# A minibinder on the sheet of a DUF4783 protein

We begin with a 91-residue minibinder that lays its second and third helices across the β-strands of its target, a DUF4783 domain-containing protein from Echinicola.

Here is the target: MILMGSSVWAQHDDSKEIAISIKAGSSKDLAAFFDRNVELSINGNEGDYSKNQAELVMRDFFKKFAPSDFEIVHRGTSGNQIEYFIGTYDSAGTKFRILIKCKKDSGGCSIYALDITKE

And here is our starting design: VNFEGMSDREFVAYVAALLRSRAPRGFRARAERLARELERLAREGGREGFYWFAMLLRSELRRMRRRGEPAEAIEFFEEILSLVREYLRRE

The two are predicted to dock like this:
Amino acid sequence: MILMGSSVWAQHDDSKEIAISIKAGSSKDLAAFFDRNVELSINGNEGDYSKNQAELVMRDFFKKFAPSDFEIVHRGTSGNQIEYFIGTYDSAGTKFRILIKCKKDSGGCSIYALDITKE
Amino acid sequence: VNFEGMSDREFVAYVAALLRSRAPRGFRARAERLARELERLAREGGREGFYWFAMLLRSELRRMRRRGEPAEAIEFFEEILSLVREYLRRE
């Protein structure tokens, strides 16, 4: 009963996998963390999307602004079982701030809102 | 206009006070959480923390609008967001 990360709450930190998905520009891998519905805002263009529609929106974003780098620079909580991450995204010198909000449960983070704003 | 000569610390105190004292009935707990988050974000990120807070608040407002929450509450938090954006434009 020692370490090995058997501690479910200590081992399940989806933030690294989410960051890897964004840094790779993989809308498919990122969408694996999407809730059934995702609120997306990209430079003020807001919409409420199904998981599959949000994947396509993010595919188009990554196609237009391929990631050169992504890093989570801040994380916090926004209420009961809501966690958020703020990251810096670079696409060949074009920089964005990304807010990721997720509902935490025993299975990890379910992304329900994503806000991408050009710096 | 109101922000002339105001330091970042004074601005945080001003907005946090508005959140704590002016929130509509039923929204005091939410406003308190936002005030604490503003204070934390400004402490941790300095000036960048105001941009982070603005993103967070914009996301909350978008969600409030989609849920059809009361117009009075939406207007209040829109005013808070506007103050933060105006403060950031000073620079």
């Amino acid at each position: 009963m020692i370490l090995m990360g058997s501690s479910v709450w200590a081992q399940h930190d989806d933030s690294k996998e989410i960051a890897i998905s964004i840094k790779a520009g993989s809308s498919k891998d990122l969408a694996a963390f999407f809730d059934r519905n995702v609120e997306l805002s990209i430079n003020g263009n807001e919409g409420d999307y199904s998981k599959n529609q949000a994947e396509l929106v993010m595919r188009d974003f990554f196609k237009k602004f391929a990631p050169s780098d992504f890093e989570i620079v801040h994380r916090g909580t926004s209420g009961n079982q809501i966690e958020y991450f703020i990251g810096t995204y670079d696409s060949a010198g074009t920089k964005f701030r990304i807010l990721i909000k997720c509902k935490k449960d025993s299975g990890g983070c379910s992304i329900y809102a994503l806000d991408i704003t050009k710096e | 206009v109101n922000f002339e000569g105001m330091s970042d610390r004074e601005f945080v105190a001003y907005v946090a006070a508005l959140l704590r004292s002016r929130a509509p009935r039923g929204f005091r707990a939410r406003a308190e959480r936002l005030a604490r988050e503003l204070e934390r974000l400004a402490r941790e990120g300095g000036r960048e923390g105001f941009y982070w807070f603005a993103m967070l608040l914009r996301s909350e407002l978008r969600r409030m609008r989609r849920r059809g929450e009361p117009a009075e509450a939406i207007e209040f938090f829109e005013e808070i967001l506007s103050l933060v954006r105006e403060y950031l434009r000073r620079e």

Every structure and outcome we discuss is computed, and none has been confirmed by experiment.

On binder helix 2, Glu37 meets target Tyr84, while Arg40, Leu41 and Glu44 gather around target His74. Helix 3 sets Trp52, Met55 and Leu56 against a patch that includes the target's Tyr84, Ile86 and Leu99. Charges surround it: binder Glu48 and Glu60 pair with target Arg97 and Lys101, and binder Arg58, Arg62, Arg63 and Arg66 face the target's acidic Glu39, Glu46, Asp48 and Asp115.

Each step mutates the best binder so far, the incumbent, and is judged against it.

## Step 1

My guess, from the modelling, is that Leu56Val with Arg58Lys weakens binding. Valine still rests on target Tyr84, but lysine gives up arginine's salt bridge to target Asp115 and hydrogen bond to target Thr117. Arginine's longer reach and forked tip may matter here.

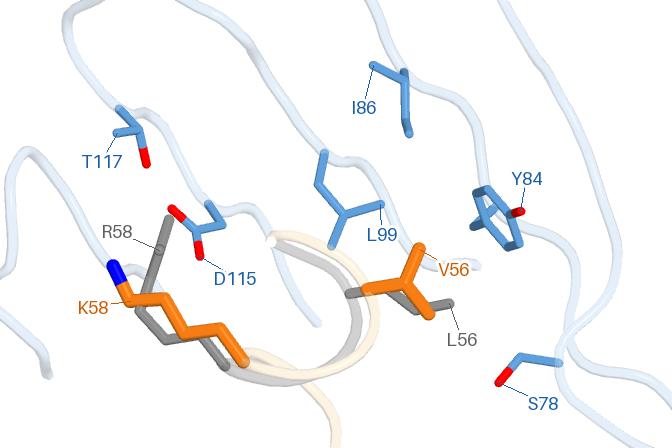
Leu56Val and Arg58Lys near target Tyr84, Asp115 and Thr117, with old side chains gray, new ones orange and target residues blue. Dashes in these pictures mark polar contacts in a single prediction; only those that persist from model to model count as bonds in the text.

## Step 2

Our calculations indicate that Arg33Tyr, Leu41Trp and Arg62Asn strongly disfavor complex formation. No reliable placement emerges, so we have only the old contacts to read. Binder Arg33 merely grazes the target and Leu41 leans on target His74, whereas Arg62 bridges to target Glu46 and hydrogen-bonds to nearby backbone. A short, neutral asparagine probably cannot do that work.

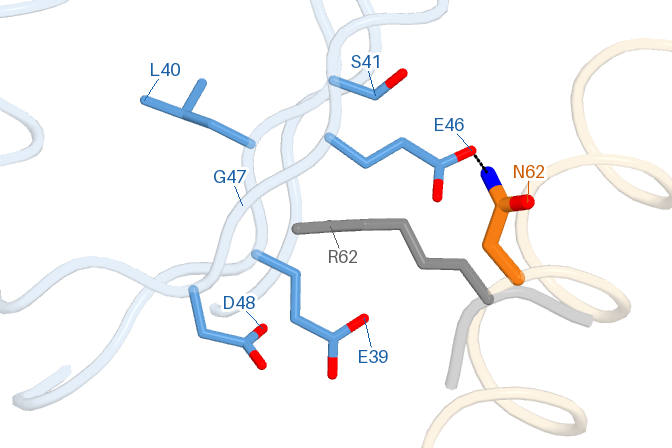
Arg62Asn beside target Glu39, Leu40, Glu46 and Gly47.

## Step 3

For Glu44Arg, Trp52His and Glu60Asp, the model reports essentially unaltered binding. Positions 44 and 52 largely let go of target His74, but the new histidine stays on target Ile86 and hydrogen-bonds to target Arg97. Binder Asp60 keeps the salt bridge to target Lys101 while losing target Ser78. Gains may offset losses, and the incumbent stays.

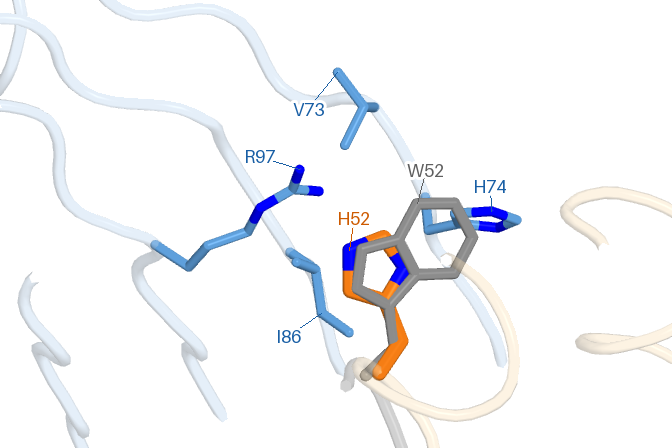
Trp52His among target His74, Ile86 and Arg97.

## Step 4

I expect Glu48Asn, Arg58Lys and Arg62Lys to weaken binding severely. The binder's position becomes uncertain. The original side chains form salt bridges with target Arg97, Asp115 and Glu46, respectively. Asparagine removes a charge and the lysines reshape theirs, but we cannot divide the blame.

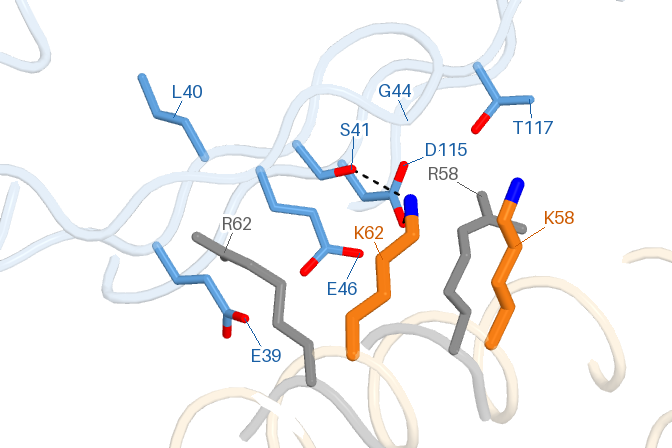
Arg62Lys and Arg58Lys near target Glu46, Asp115 and Thr117.

## Step 5

By our calculations, Arg40His with Arg62Tyr is about neutral toward complex formation, so neither is kept. Binder His40 lies against target His74 and Tyr62 against target Glu39 and Glu46, without the arginines' polar bonds. Binder Glu60 also loses its bridge to target Lys101. Perhaps the rings cover enough surface to compensate.

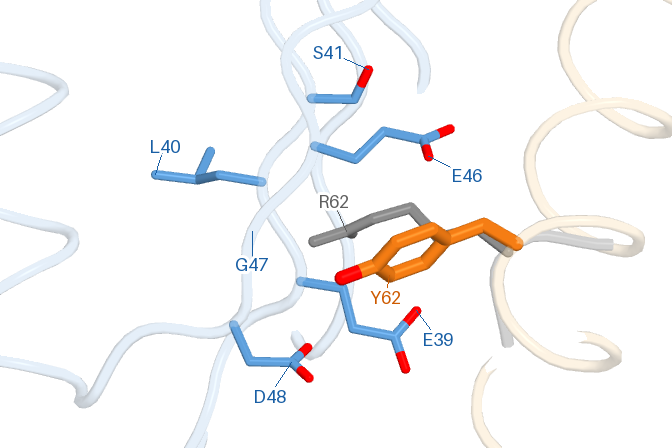
Arg62Tyr alongside target Glu39 and Glu46.

## Step 6

The model's verdict on Trp52His with Arg62Ala is greatly impaired binding. Histidine again bonds to target Arg97, alanine hardly reaches target Glu46, and binder Glu44 leaves target His74. Since the same histidine is tolerated in step 3, suspicion falls on stripping position 62 of both charge and bulk.

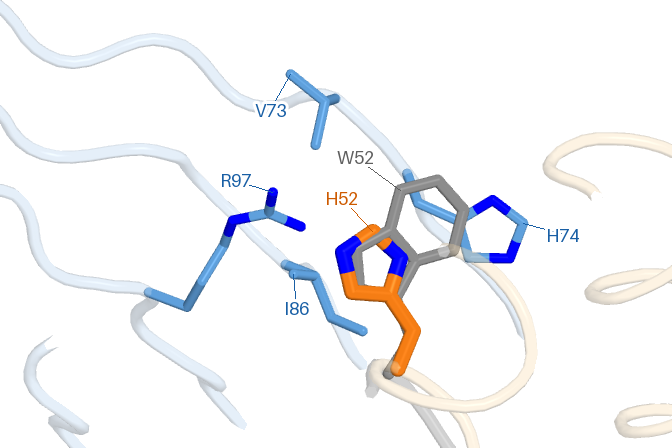
Trp52His with target Val73, His74, Ile86 and Arg97.

## Step 7

My prediction is that Glu48Asp, Trp52Val and Arg66Glu weaken binding sharply. There is no dependable complex to inspect. Chemically, we shorten the partner of target Arg97, remove a ring from target His74 and Ile86, and point an acid toward target Glu39 and Asp48, where repulsion seems likely.

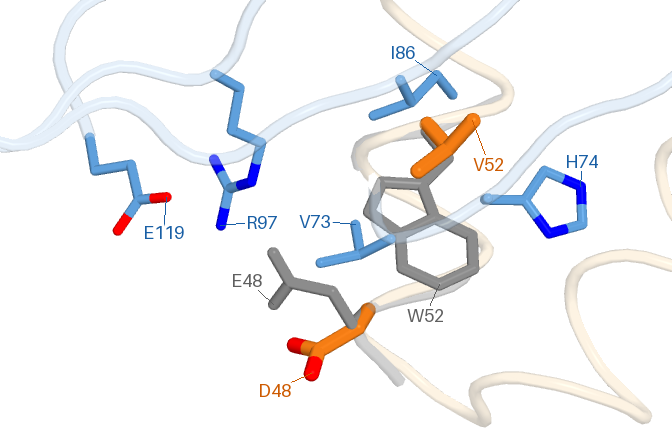
Trp52Val and Glu48Asp, laid onto the incumbent's pose, near target His74, Ile86 and Arg97.

## Step 8

The calculations suggest that Glu48Thr with Arg63Met disfavors complex formation. Threonine makes no lasting contact where glutamate pairs with target Arg97. Methionine still sits against target Glu39 and Tyr112 but cannot form arginine's salt bridge to that acid. The missing charge pairs are a plausible cost.

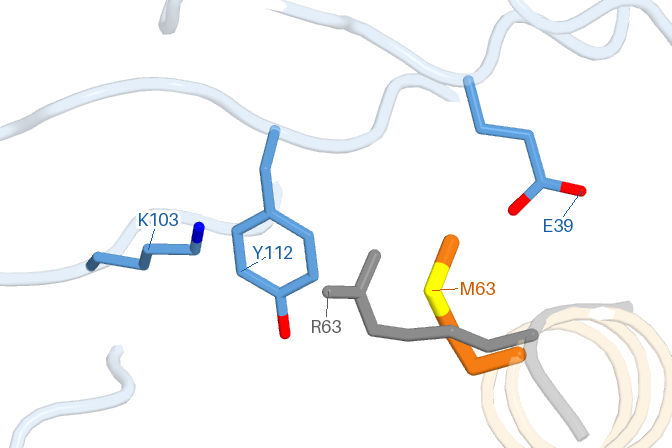
Arg63Met next to target Glu39 and Tyr112.

## Step 9

Given Tyr51Arg, Trp52Phe and Glu60Asp, the model returns roughly unchanged binding, and the incumbent holds. Binder Arg51 stays against target Arg97 despite their like charges. Phenylalanine covers target His74 and Ile86 as tryptophan does, and aspartate retains target Lys101. That apparently suffices, although binder Glu44 disengages.

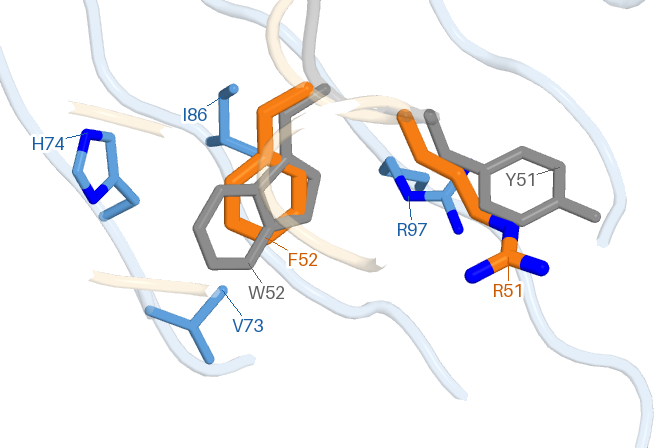
Trp52Phe and Tyr51Arg around target His74, Ile86 and Arg97.

## Step 10

Going by the prediction, I would say Trp52Lys with Arg63Val weakens binding greatly. The binder finds no convincing position. Lysine would bring positive charge to the target's nonpolar Ile86 and positive Arg97, while valine cannot pair with target Glu39. Either could be responsible.

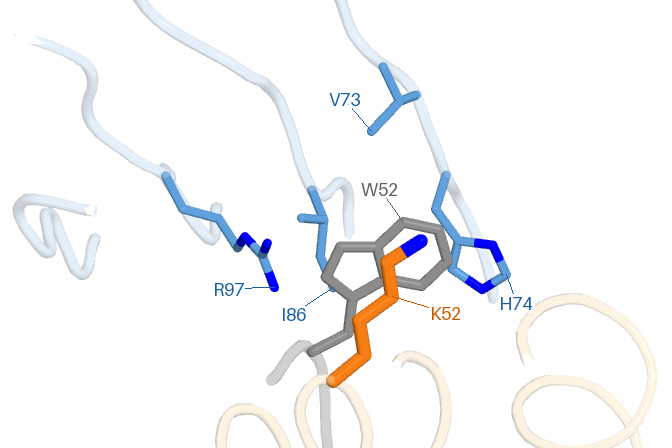
Trp52Lys near target His74, Ile86 and Arg97.

## Step 11

Our calculations have Glu37Ile, Leu41Tyr and Glu48Ile heavily disfavoring complex formation. How this variant sits is unresolved. Isoleucines cannot reproduce the hydrogen bond to target Tyr84 or the salt bridge to target Arg97, and tyrosine might crowd target His74.

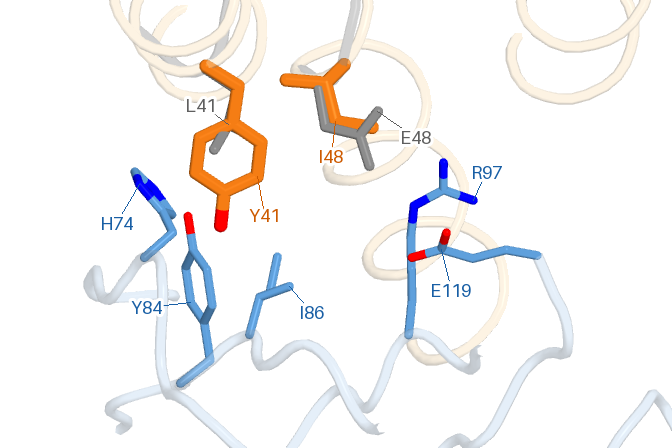
Glu48Ile and Leu41Tyr, superimposed on the incumbent's pose, beside target His74 and Arg97.

## Step 12

For Tyr51Lys with Trp52Ser, the model reports improved binding, and both carry forward into a new incumbent. Lysine, like tyrosine, lies along target Arg97, now with like charges close together. Serine still touches target His74 and Ile86 and adds hydrogen bonds to target His74 and Arg97, while binder Arg40 and Glu44 lose theirs to that histidine. A small hydroxyl may suit this partly polar spot, though we cannot separate the mutations.

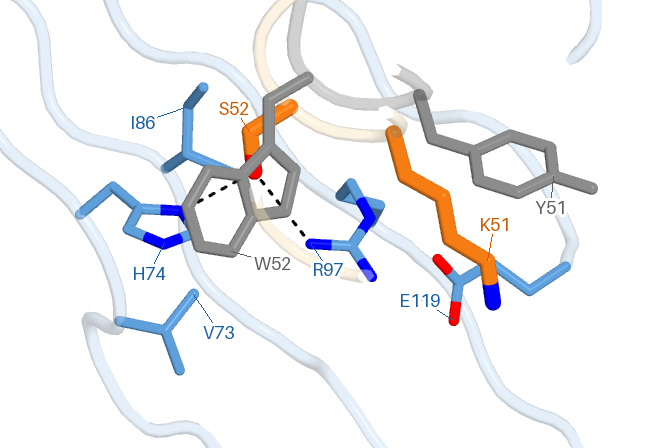
Trp52Ser and Tyr51Lys among target His74, Ile86 and Arg97.

## Step 13

I expect Glu44Arg with Leu56Asp to weaken binding drastically. No trustworthy arrangement appears. In the incumbent, Glu44 only brushes target His74, whereas Leu56 rests on target Tyr84. Burying a charge there means shedding its water, so aspartate seems the likelier culprit.

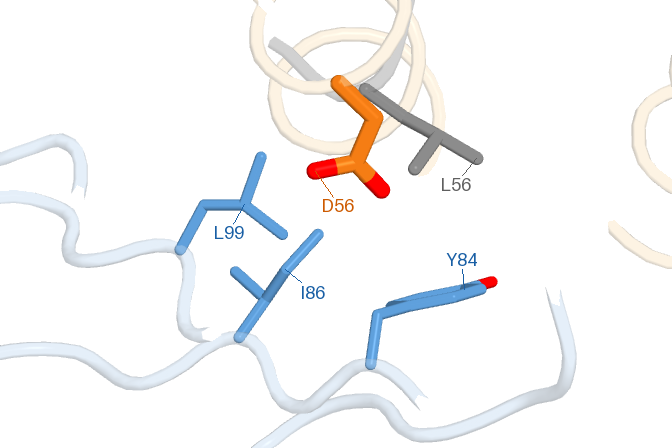
Leu56Asp, placed on the incumbent's pose, facing target Tyr84, Ile86 and Leu99.

## Step 14

Our calculations indicate that Arg40Met with Ser52Phe strongly disfavors the complex. Methionine forfeits hydrogen bonds to the target's Tyr84 and Arg75 backbone. Phenylalanine trades serine's hydrogen bonds for broader packing, and binder Glu48 loses its bridge to target Arg97. The ring passes as a substitute for tryptophan in step 9, but here the lost polar contacts may outweigh it.

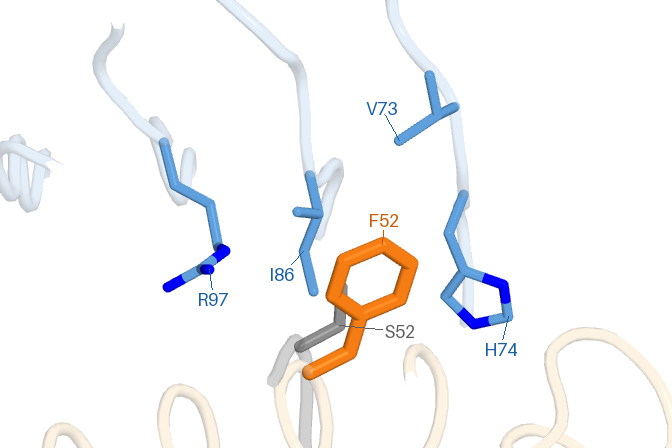
Ser52Phe amid target Val73, His74, Ile86 and Arg97.

## Step 15

The model's answer for Lys51His with Leu56Tyr is impaired binding. Histidine scarcely meets target Arg97. Tyrosine stays on target Tyr84 and bonds to target Ser78, but binder Glu60 loses that same serine and binder Arg66 loses target Glu39. The new hydrogen bond may simply displace an old one.

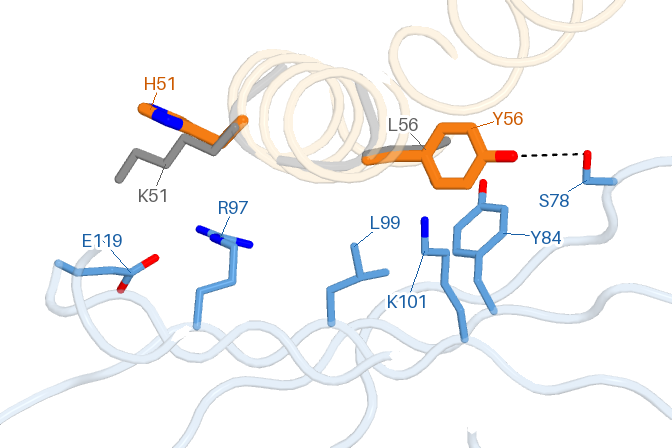
Leu56Tyr and Lys51His with target Ser78, Tyr84 and Arg97.

## Step 16

My guess from the computed result is that Met55Ile with Glu60Asp leaves binding about unchanged, so the incumbent remains. Isoleucine preserves most of methionine's packing, against target Arg97, Leu99 and Asp115. Aspartate again keeps target Lys101 and drops target Ser78, suggesting that charge matters more than length at position 60.

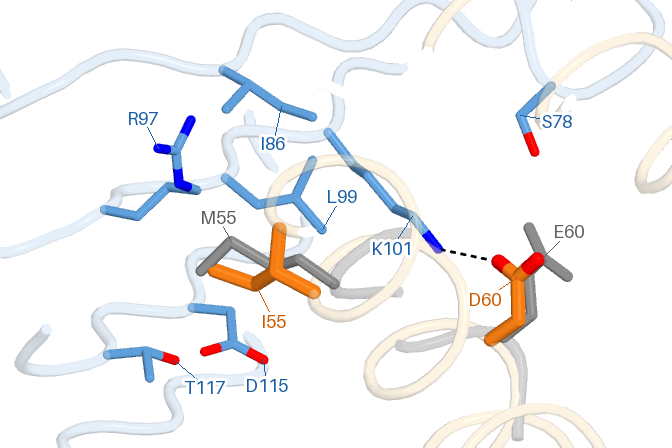
Met55Ile and Glu60Asp near target Ser78, Leu99 and Lys101.

## Step 17

In our calculations, Arg40Tyr with Arg62Lys is roughly neutral toward complex formation, and neither carries forward. Tyrosine keeps the hydrogen bond to the backbone of target Arg75. Lysine preserves the incumbent's bridges to target Glu46 and Asp115 and bonds to target Ser41, so either positive side chain seems serviceable here.

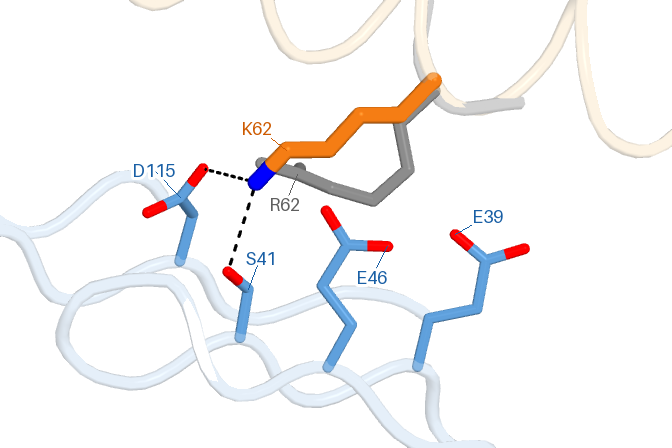
Arg62Lys beside target Ser41, Glu46 and Asp115.

## Step 18

For Glu37Asn, Gly45Leu and Arg63Asp, the model predicts improved binding, and this variant becomes the incumbent. On helix 2, asparagine holds on to target Tyr84 and adds a hydrogen bond to the backbone of target Thr77. Leucine reaches target Val73, supplying nonpolar surface that glycine lacks.

On helix 3, aspartate pairs with target Lys101 and bonds to target Tyr112, despite sitting near the target's acidic Glu39. Meanwhile, target His74 exchanges binder Ser52 for Glu44 as a partner. Each mutation adds something plausible, and none can claim sole credit.

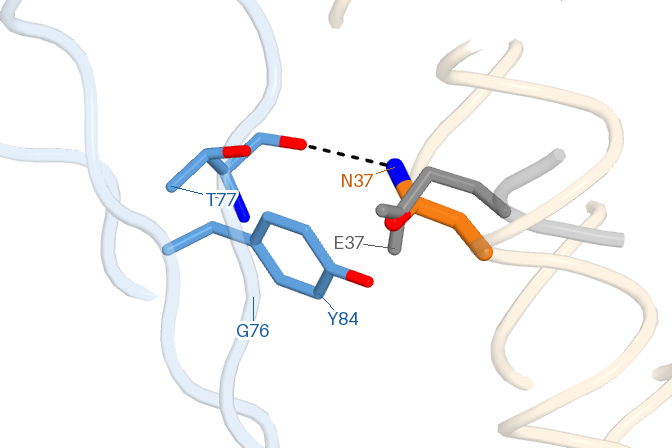
Glu37Asn with target Gly76, Thr77 and Tyr84.

## Step 19

My prediction is that Arg33Asp with Leu56Phe weakens binding. Aspartate swaps arginine's packing against target Ser78 and Gly79 for a hydrogen bond to that glycine's backbone. Phenylalanine keeps target Tyr84 and adds target Leu99. These contacts do not readily explain the decline.

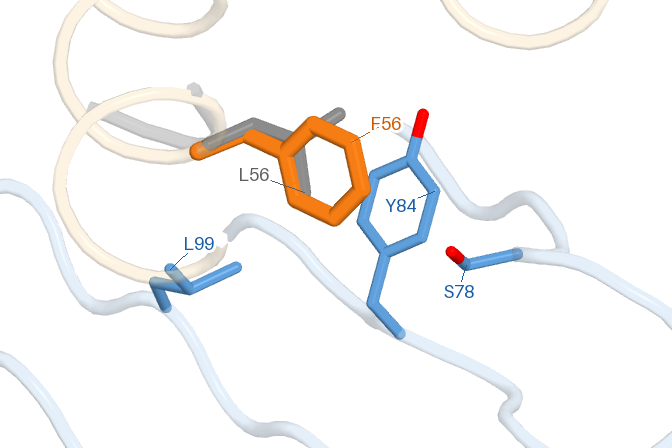
Leu56Phe near target Ser78, Tyr84 and Leu99.

## What this target wants

The best design comes from step 18 and is predicted to bind far better than the start, with a confidently modelled interface. It carries Glu37Asn, Gly45Leu, Tyr51Lys, Trp52Ser and Arg63Asp.

Here is its sequence: VNFEGMSDREFVAYVAALLRSRAPRGFRARAERLARNLERLARELGREGFKSFAMLLRSELRDMRRRGEPAEAIEFFEEILSLVREYLRRE

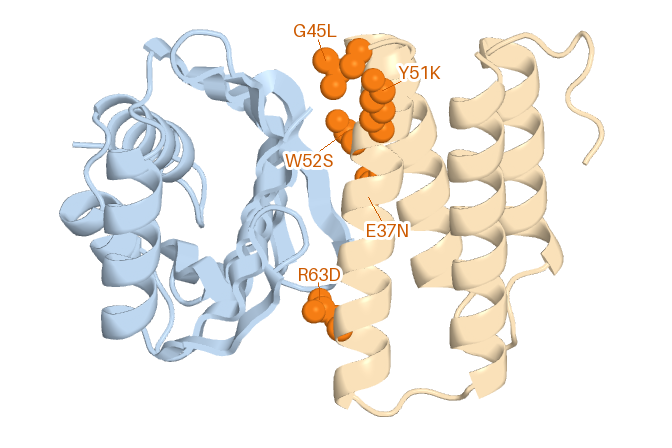
The final complex, with the target pale blue, the binder pale orange and side chains that differ from the start as orange spheres.

Because mutations always arrive together, our lessons about single positions are inferences. At the center, the predictions favor medium-sized nonpolar side chains: methionine or isoleucine at binder position 55, over target Leu99, and leucine at 56, on target Tyr84. Variants with valine, aspartate or an aromatic ring at 56 all fare worse.

Around that center, they favor complementary charges. That means glutamate at binder position 48 for target Arg97, arginine at 58 for target Asp115, acids at 60 and 63 for target Lys101, and arginine at 66 for target Glu39 and Asp48. Position 62 seems to need enough length to reach target Glu46: arginine serves, and lysine or tyrosine can pass in some combinations.

Elsewhere, the favored binder has compact hydrogen-bonding residues, Asn37 by target Thr77 and Tyr84, and Ser52, accompanied by Lys51, by target Arg97. Its Leu45 covers target Val73.

Finally, the predictions steer us away from combinations that replace binder Glu48, put large rings at 41, cut 62 short, or place an acid at 56 or 66.